# Editing an antibody Fv against a DUF3039 protein

The target is a DUF3039 domain-containing protein from Amycolatopsis.

Target sequence: MVVLASTYDPPEWRTADGELHLVVERQIWGDEIAVRTVEPCDRMIRVSGADMRRPDAPPCHFCARAAREHYPTVAIASSSGSDRG

Starting Fv, numbered sequentially along each chain: VH: DVQLQESGPSLVKPSQTLSLTCSVTGDSITSDYWSWIRKFPGNRLEYMGYVDTSGRPYYNPSLKSRISITRDTSKNQYYLDLNSVTTEDTATYYCANYTLSYWGQGTLVTVSA VL: DIVLTQSPATLSVTPGNSVSLSCRASQSVDEMLHWYQQKSHESPRLLIKFADELVSGIPSRFSGSGSGTDFTLSINSVETEDFGMYFCQQFYSRPPTFGGGTKLEIK

Co-folded model of the target and the binder:
């Protein structure tokens, strides 16, 4: 089984478990994908095929706050959602 | 095929630094995160930390800055340094990839006066 | 840290019988729970990922179930090669943690 991990720097927005999350890493576990979110949430979330087709899912509250506080250029430049404000 | 092999001393005196090397073959160490895990007598496993694809470490808070994980990409190796060891650090030490799907064979390190 | 509690600590079984091993988490870990086997003098081997997904190359007599806090590894018709230690491991959040293990031994 090939397993790969890669870092996003700066963090990137990705849909996982039905919400947009600001992610710092992506893992590939054969045919499956998981992502790890920024602090303070700092959790692993598995990404479904439905998630991959939903780039405009509603943002996770914790990730939206983290973007405003610690990653302002990413929150503005890379987000397709505008309701974080 | 990814293979990992630990090397280093098998005996370390208390208060010294435990230093181990993991040699990785079959993949570049810049392509994944790389971990250290240890198994104590009595079969308790502890995740110690990792180095990411950019060379930045994560450390288990339980090790309270005693730990350092670094790498040398030209040698395709990464390293564990554990400072100020006591007999309670006696364990089998493993290197592994981040998701713990490839493991080295393990090396027993005994901390004894 | 998320504490994983495995039970029983030791399980004695006659080959051919089936067994179930329990892992309970101190808080929800979703499906981010993985199972490892470690035989004497060997490195751990990943058996089950994401609670219920059998890793390629692992015999189909192994299966996993559960989500949240309660997880089970099942071995249908235990073979002599299956004796050893079994660990659950969460990677829901850092640091990853392991259960205390279940020793599977011959009855």
């Amino acid at each position: 089984m090939v397993v790969l991990a890669s870092t996003y720097d700066p963090p990137e927005w990705r849909t996982a478990d039905g919400e947009l999350h600001l992610v710092v890493e992506r893992q590939i576990w054969g045919d499956e994908i998981a992502v790890r979110t920024v602090e303070p949430c700092d959790r692993m979330i598995r990404v479904s095929g439905a998630d991959m087709r939903r780039p405009d899912a509603p943002p996770c509250h914790f990730c939206a706050r983290a973007a405003r506080e610690h990653y302002p250029t990413v929150a503005i430049a890379s987000s397709s959602g505008s309701d974080r404000g | 095929d990814v293979q990992l092999q630990e090397s280093g001393p098998s005996l370390v005196k208390p208060s010294q630094t435990l230093s181990l090397t993991c040699s990785v073959t079959g993949d570049s160490i810049t392509s994944d995160y790389w971990s250290w895990i240890r198994k104590f007598p009595g079969n308790r496993l502890e995740y110690m930390g990792y180095v990411d694809t950019s060379g930045r470490p994560y450390y288990n808070p339980s090790l309270k800055s005693r730990i350092s994980i670094t790498r040398d990409t030209s040698k395709n190796q990464y390293y564990l340094d554990l400072n100020s060891v006591t007999t309670e650090d006696t364990a089998t030490y493993y290197c592994a990839n981040y998701t713990l799907s490839y493991w080295g064979q393990g090396t027993l390190v005994t901390v004894s006066a | 840290d998320i504490v994983l509690t495995q039970s029983p600590a030791t399980l004695s079984v006659t080959p051919g019988n089936s067994v179930s091993l329990s892992c309970r988490a101190s808080q929800s870990v979703d499906e981010m729970l993985h199972w490892y086997q470690q035989k004497s003098h060997e490195s751990p081997r990943l058996l089950i990922k994401f609670a219920d997904e059998l890793v390629s190359g692992i015999p189909s007599r192994f299966s996993g179930s559960g989500s949240g806090t309660d997880f089970t590894l099942s071995i249908n018709s235990v073979e002599t090669e299956d004796f050893g230690m079994y660990f659950c491991q969460q990677f829901y959040s850092r640091p990853p943690t392991f259960g205390g293990g279940t020793k599977l031994e011959i009855k």

Every structure and outcome here is a computed prediction, with no binding measurement behind it.

## Light S93R

The predicted effect of light S93R, in CDR-L3, is positive. Serine only grazes target D42, whereas arginine reaches the backbone of target C41 and forms a hydrogen bond. A long, positive side chain probably suits this acidic loop. This variant becomes the baseline.

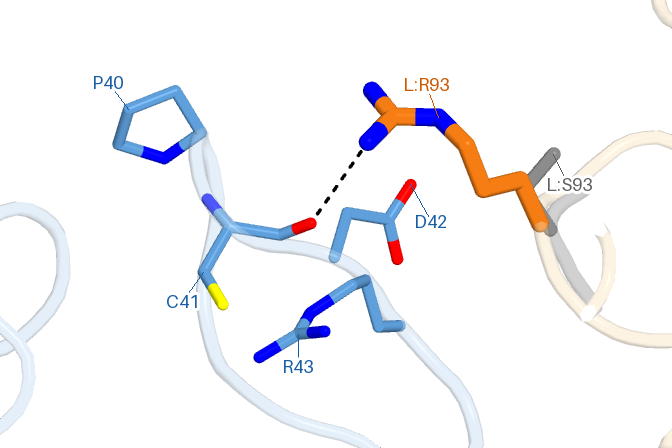
Light S93R beside target P40 to R43, with the old side chain in gray, the new one in orange and target residues in blue. Only one of the repeated predictions is pictured each time, with dashes for its possible hydrogen bonds; the text goes by what most predictions agree on, which may be fewer bonds.

## Light R93K

Light R93K leaves predicted affinity about where it was. Lysine gives up the hydrogen bond to target C41 and lies against target R43, so length and charge may matter more than that particular bond. The baseline keeps arginine.

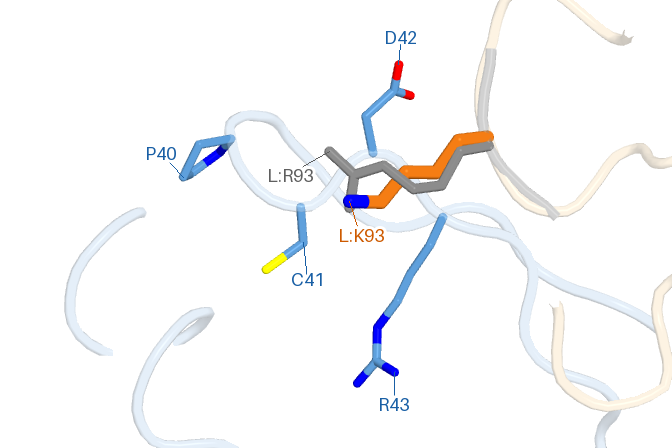
Light R93K with target P40, C41, D42 and R43.

## Light E53H

In CDR-L2, light E53H is computed to be neutral. Glutamate forms a salt bridge with target R46 but sits near the like charge of target E32. Histidine loses the bridge and instead packs and hydrogen-bonds with E32, while heavy Y102 gains contact with target V2 and light K49 bonds to the target W29 backbone. Gains and losses seem to cancel, and glutamate stays.

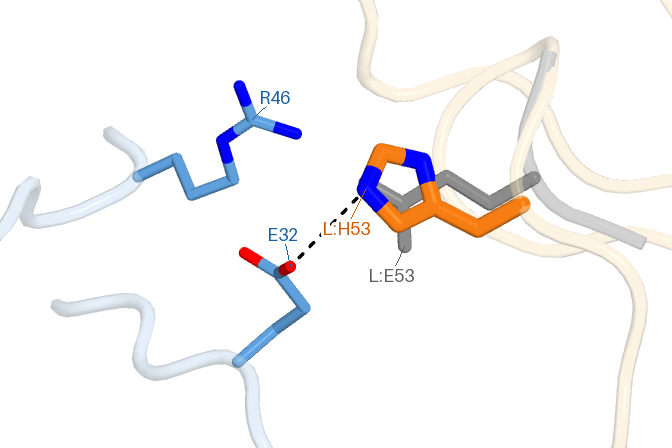
Light E53H near target E32 and R46.

## Heavy T53S

Heavy T53S, in CDR-H2, makes no appreciable difference to predicted affinity. Threonine hydrogen-bonds to target T7, while serine merely brushes target A5, S6 and T7. That bond apparently contributes little, and the baseline is unchanged.

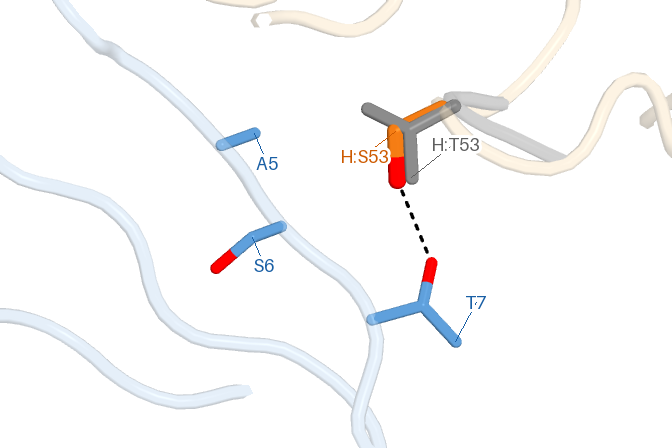
Heavy T53S alongside target A5, S6 and T7.

## Light R94N

Predicted affinity is lower with light R94N. This CDR-L3 arginine forms salt bridges with target E39 and D42 and rests against target R36 despite their shared charge. Asparagine keeps only a faint contact with R36. Farther off, heavy D32 loses its bond to the target A5 backbone and heavy Y33 its packing against target S6. The salt bridges likely outweigh any repulsion, and arginine is retained.

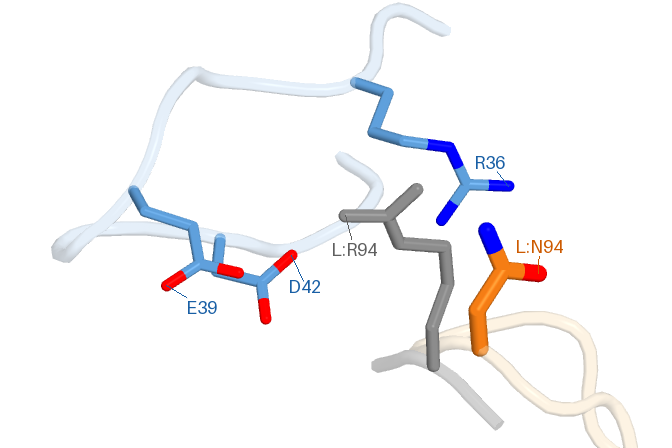
Light R94N among target R36, E39 and D42.

## Light E53G/R93D

Together, light E53G/R93D have a strongly negative predicted effect and are dropped. The variant cannot be placed reliably on the target, so its contacts are unknown. Glycine removes the side chain that paired with target R46, and aspartate brings negative charge toward the acidic loop around target C41. Either or both could be responsible.

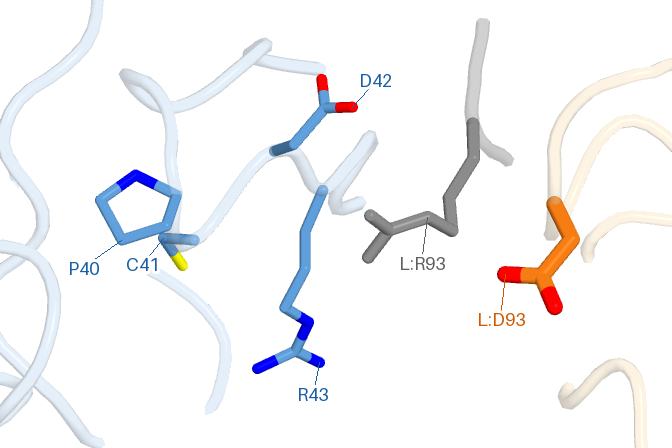
Light R93D, one edit of the pair, with target P40 to R43.

## Heavy Y33R

Heavy Y33R is computed to be highly unfavorable. In the baseline, this CDR-H1 tyrosine covers target A5, S6 and E25 and hydrogen-bonds to target T7. Arginine yields no dependable model of the complex, even with E25 available as a possible charge partner. The strand surface probably needs the broad, flat ring, which stays.

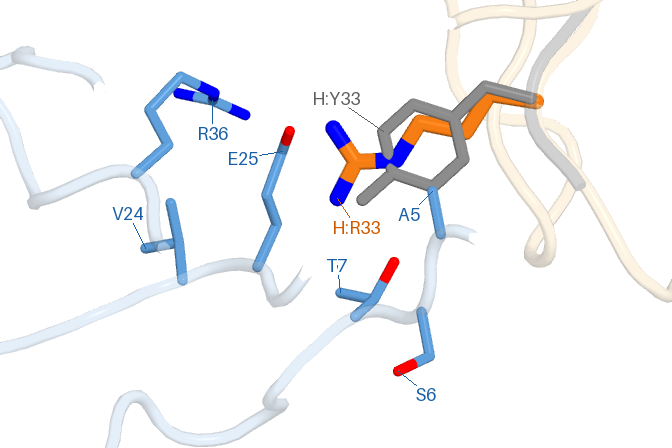
Heavy Y33R laid onto the baseline pose, with target A5, S6, T7, V24, E25 and R36.

## Light M32A

With light M32A in CDR-L1, predicted affinity is lower. Methionine packs against target M44, and alanine is presumably too short to keep that hydrophobic contact, although the variant's binding geometry is uncertain. Methionine is kept.

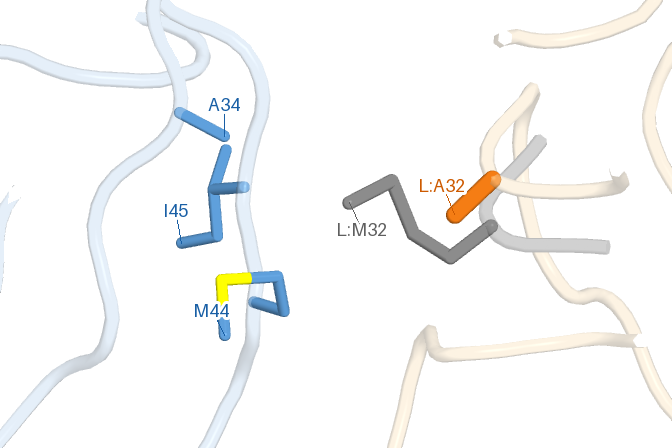
Light M32A next to target A34, M44 and I45.

## Light E53W

Light E53W gives much lower predicted affinity and is set aside. No trustworthy arrangement emerges to show what replaces the salt bridge to target R46. Histidine lost that bridge without penalty, so the bulk of tryptophan beside target E32 and R46 is the likelier problem.

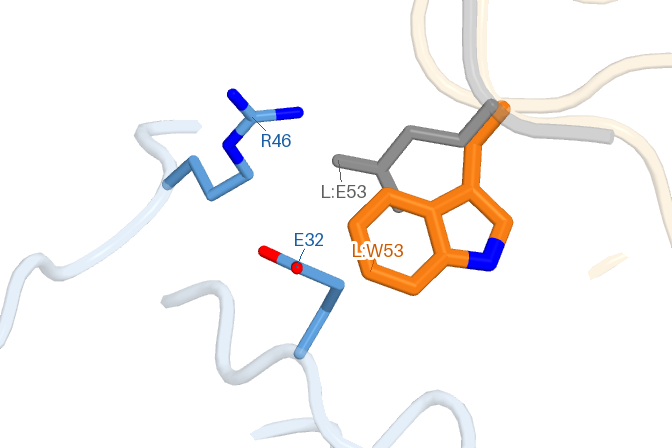
Light E53W with target E32 and R46.

## Heavy Y50Q/light F91M

The predicted effect of heavy Y50Q/light F91M is negative. In the baseline, heavy Y50 hydrogen-bonds to target R36, and light F91 skims target Q27 and M44. The new side chains cannot be located with confidence, and the cost cannot be assigned to either edit. Neither is carried forward.

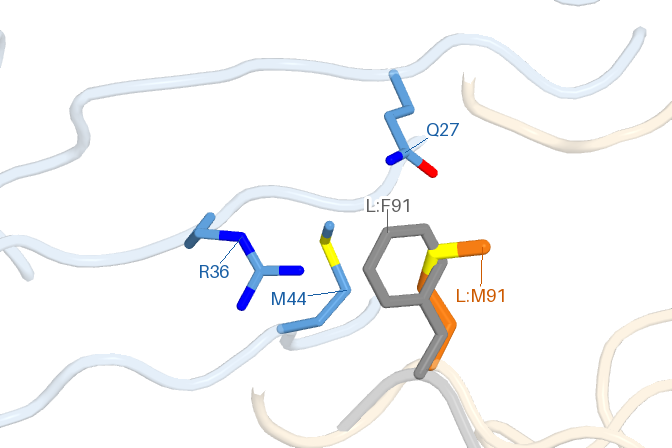
Light F91M, from the paired edit, near target Q27, R36 and M44.

## Light E31D

Predicted affinity holds steady with light E31D in CDR-L1. The shorter aspartate loses glutamate's packing against target R46 but preserves the salt bridge, suggesting that charge is the useful feature here. The baseline retains glutamate.

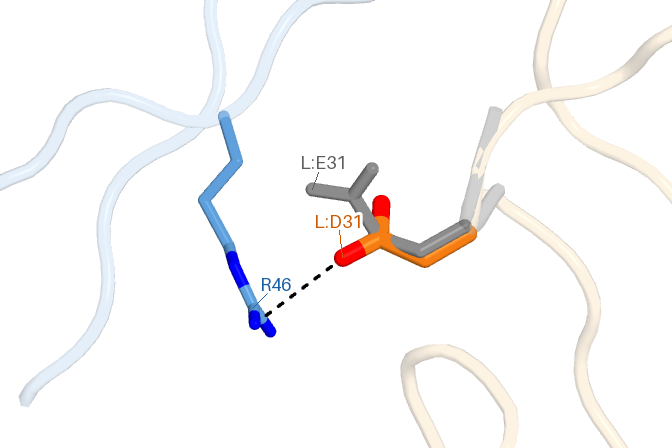
Light E31D beside target R46.

## Heavy Y50R/light F50P

Heavy Y50R/light F50P is computed to be very unfavorable and is discarded. With no reliable complex to inspect, the old contacts offer two possible reasons. Arginine puts a positive charge where heavy Y50 bonded to target R36, which is also positive. Proline removes the ring that lay against target W29, E32 and R46, and may distort CDR-L2.

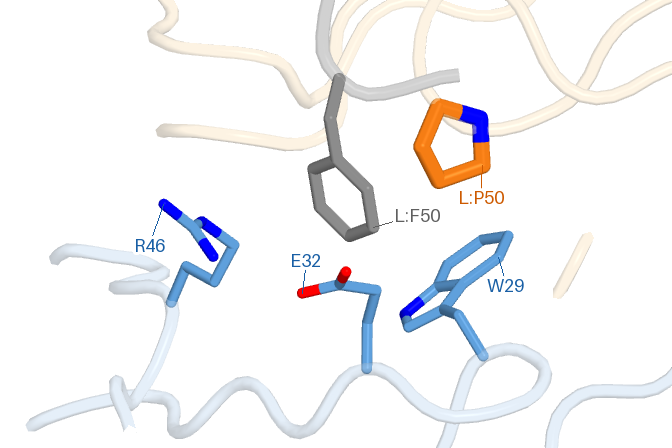
Light F50P, one of the two edits, with target W29, E32 and R46.

## Light F91I

Light F91I, in CDR-L3, has a negative predicted effect. Isoleucine packs against target M44, which phenylalanine hardly reached, and light R93 gains a bond to the target P40 backbone. However, target A5 loses both its backbone bond with heavy D32 and its packing with heavy Y98. The branched side chain may shift how the two chains sit on the target. Phenylalanine remains.

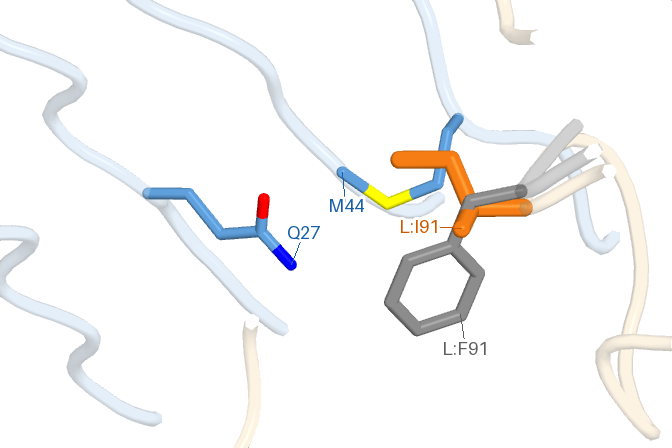
Light F91I near target Q27 and M44.

## Light E53Y

Predicted affinity is far lower for light E53Y, so the baseline stands. The glutamate that paired with target R46 is gone, and the tyrosine's placement is unresolved. Taken with tryptophan and histidine, this suggests that the site accepts a small polar ring but not a larger aromatic one.

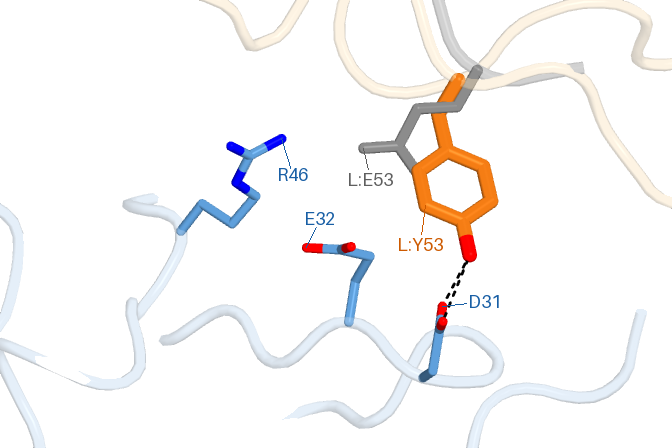
Light E53Y with target D31, E32 and R46.

## Heavy Y98L/T99L

In CDR-H3, heavy Y98L/T99L is computed to be favorable. Heavy L98 loses tyrosine's hydrogen bond to target E25 and sits more loosely against target A5, E25 and Q27. Heavy L99 meets target V3, Q27 and W29, as threonine did. Around them, heavy D32 gains packing with target L4, light L46 reaches target W29, and light K49 bonds to that tryptophan's backbone.

Leucine plausibly matches the hydrophobic surface of target V3 and W29 better than threonine, and the smaller residue at heavy 98 may let the loop settle, but neither edit is tested alone. Both enter the baseline.

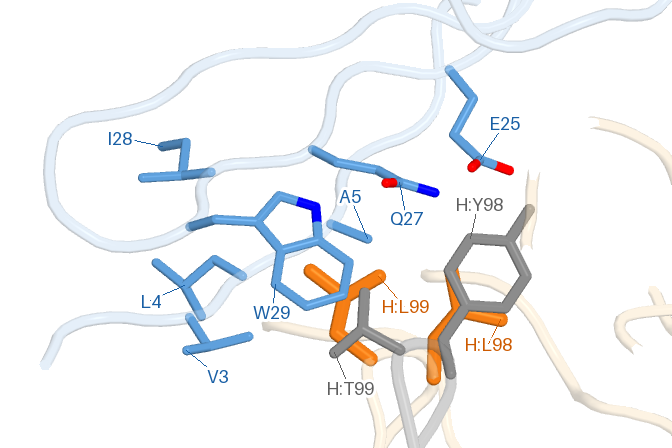
Heavy Y98L/T99L against target V3 to A5, E25 and Q27 to W29.

## Heavy D32W/light F91L

For heavy D32W/light F91L, the predicted effect is strongly negative. Tryptophan still touches target L4 but lacks aspartate's hydrogen bond to the target A5 backbone. Light L91 trades glancing contacts with target E25, Q27 and M44 for packing against target W29, while light L46 and K49 lose their newly gained interactions there. The A5 bond also vanished with light R94N and F91I, which hints at its importance without isolating it. Neither edit is kept.

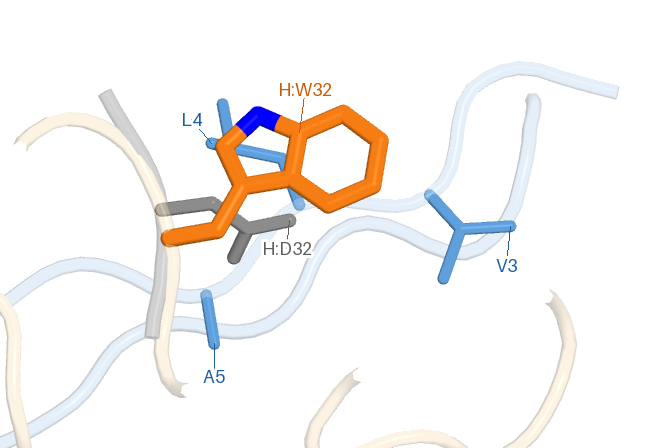
Heavy D32W, from the pair, beside target V3, L4 and A5.

## Light H34Y/E53T

Light H34Y/E53T leaves predicted affinity essentially unchanged. Tyrosine rests against target W29 as histidine did. Threonine gives up the salt bridge to target R46 and most contact with target E32, but removes a negative charge near target D31 and E32. The heavy T53 backbone also gains a bond to target T7. This looks like another even trade, and the baseline stays as it is.

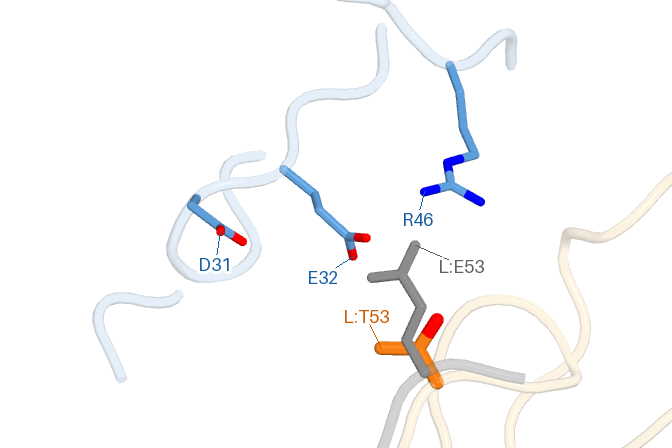
Light E53T, one of the paired edits, with target D31, E32 and R46.

## Heavy S101V

Predicted affinity is higher with heavy S101V in CDR-H3. Both side chains contact target V3, but valine offers it a nonpolar partner, which probably explains the gain. Heavy Y102 now also packs against V3, and heavy L98 against target A5. Light K49 loses its bond to the target W29 backbone, and light F50 its contact with target A34. The edit joins the baseline.

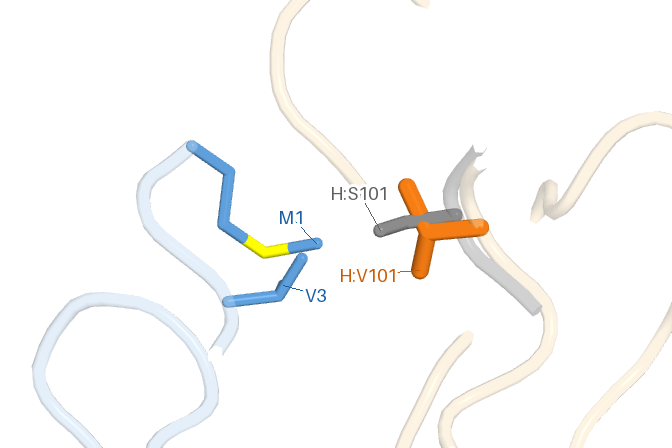
Heavy S101V near target M1 and V3.

## Light S93R and heavy Y98L/T99L/S101V together

The best design overall combines light S93R with heavy Y98L/T99L/S101V. Its predicted affinity is much higher than that of the starting Fv, and its interface is modelled with confidence.

Final sequence: VH: DVQLQESGPSLVKPSQTLSLTCSVTGDSITSDYWSWIRKFPGNRLEYMGYVDTSGRPYYNPSLKSRISITRDTSKNQYYLDLNSVTTEDTATYYCANLLLVYWGQGTLVTVSA VL: DIVLTQSPATLSVTPGNSVSLSCRASQSVDEMLHWYQQKSHESPRLLIKFADELVSGIPSRFSGSGSGTDFTLSINSVETEDFGMYFCQQFYRRPPTFGGGTKLEIK

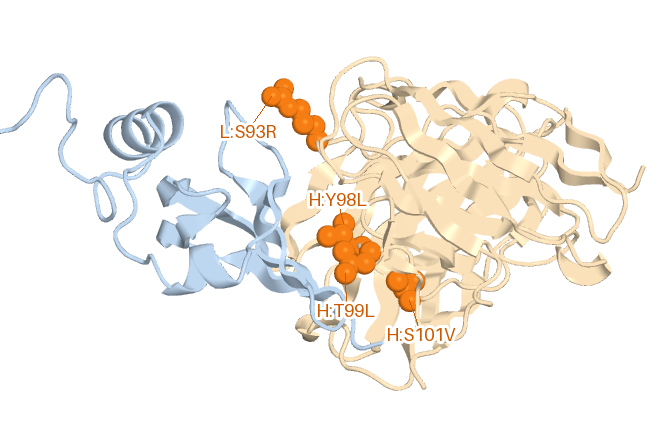
The whole final complex, with the target in pale blue, the binder in pale orange and side chains changed from the start as orange spheres.

## What this target wants from a binder

The predictions favor aliphatic CDR-H3 residues over target V3, A5 and W29: valine at heavy 101 and, as a pair, leucines at heavy 98 and 99. Along the strand from target L4 to T7, they favor the ring of heavy Y33 and probably the backbone hydrogen bond made by heavy D32. Light M32 supplies a long hydrophobic side chain for target M44, and light 91 does better as phenylalanine than isoleucine. Light F50 against target W29 and heavy Y50 against target R36 also look worth preserving, though they, like heavy D32, are only changed in paired edits.

Around this packing, the predictions favor complementary charge: a long, positive side chain at light 93 and arginine at light 94, near target E39 and D42, and either acid at light 31 for target R46. Light 53 can do without its salt bridge when the replacement is modest in size and polar. The changes to avoid are large aromatics at light 53, arginine at heavy 33, truncation of light M32 and loss of the charge at light 94.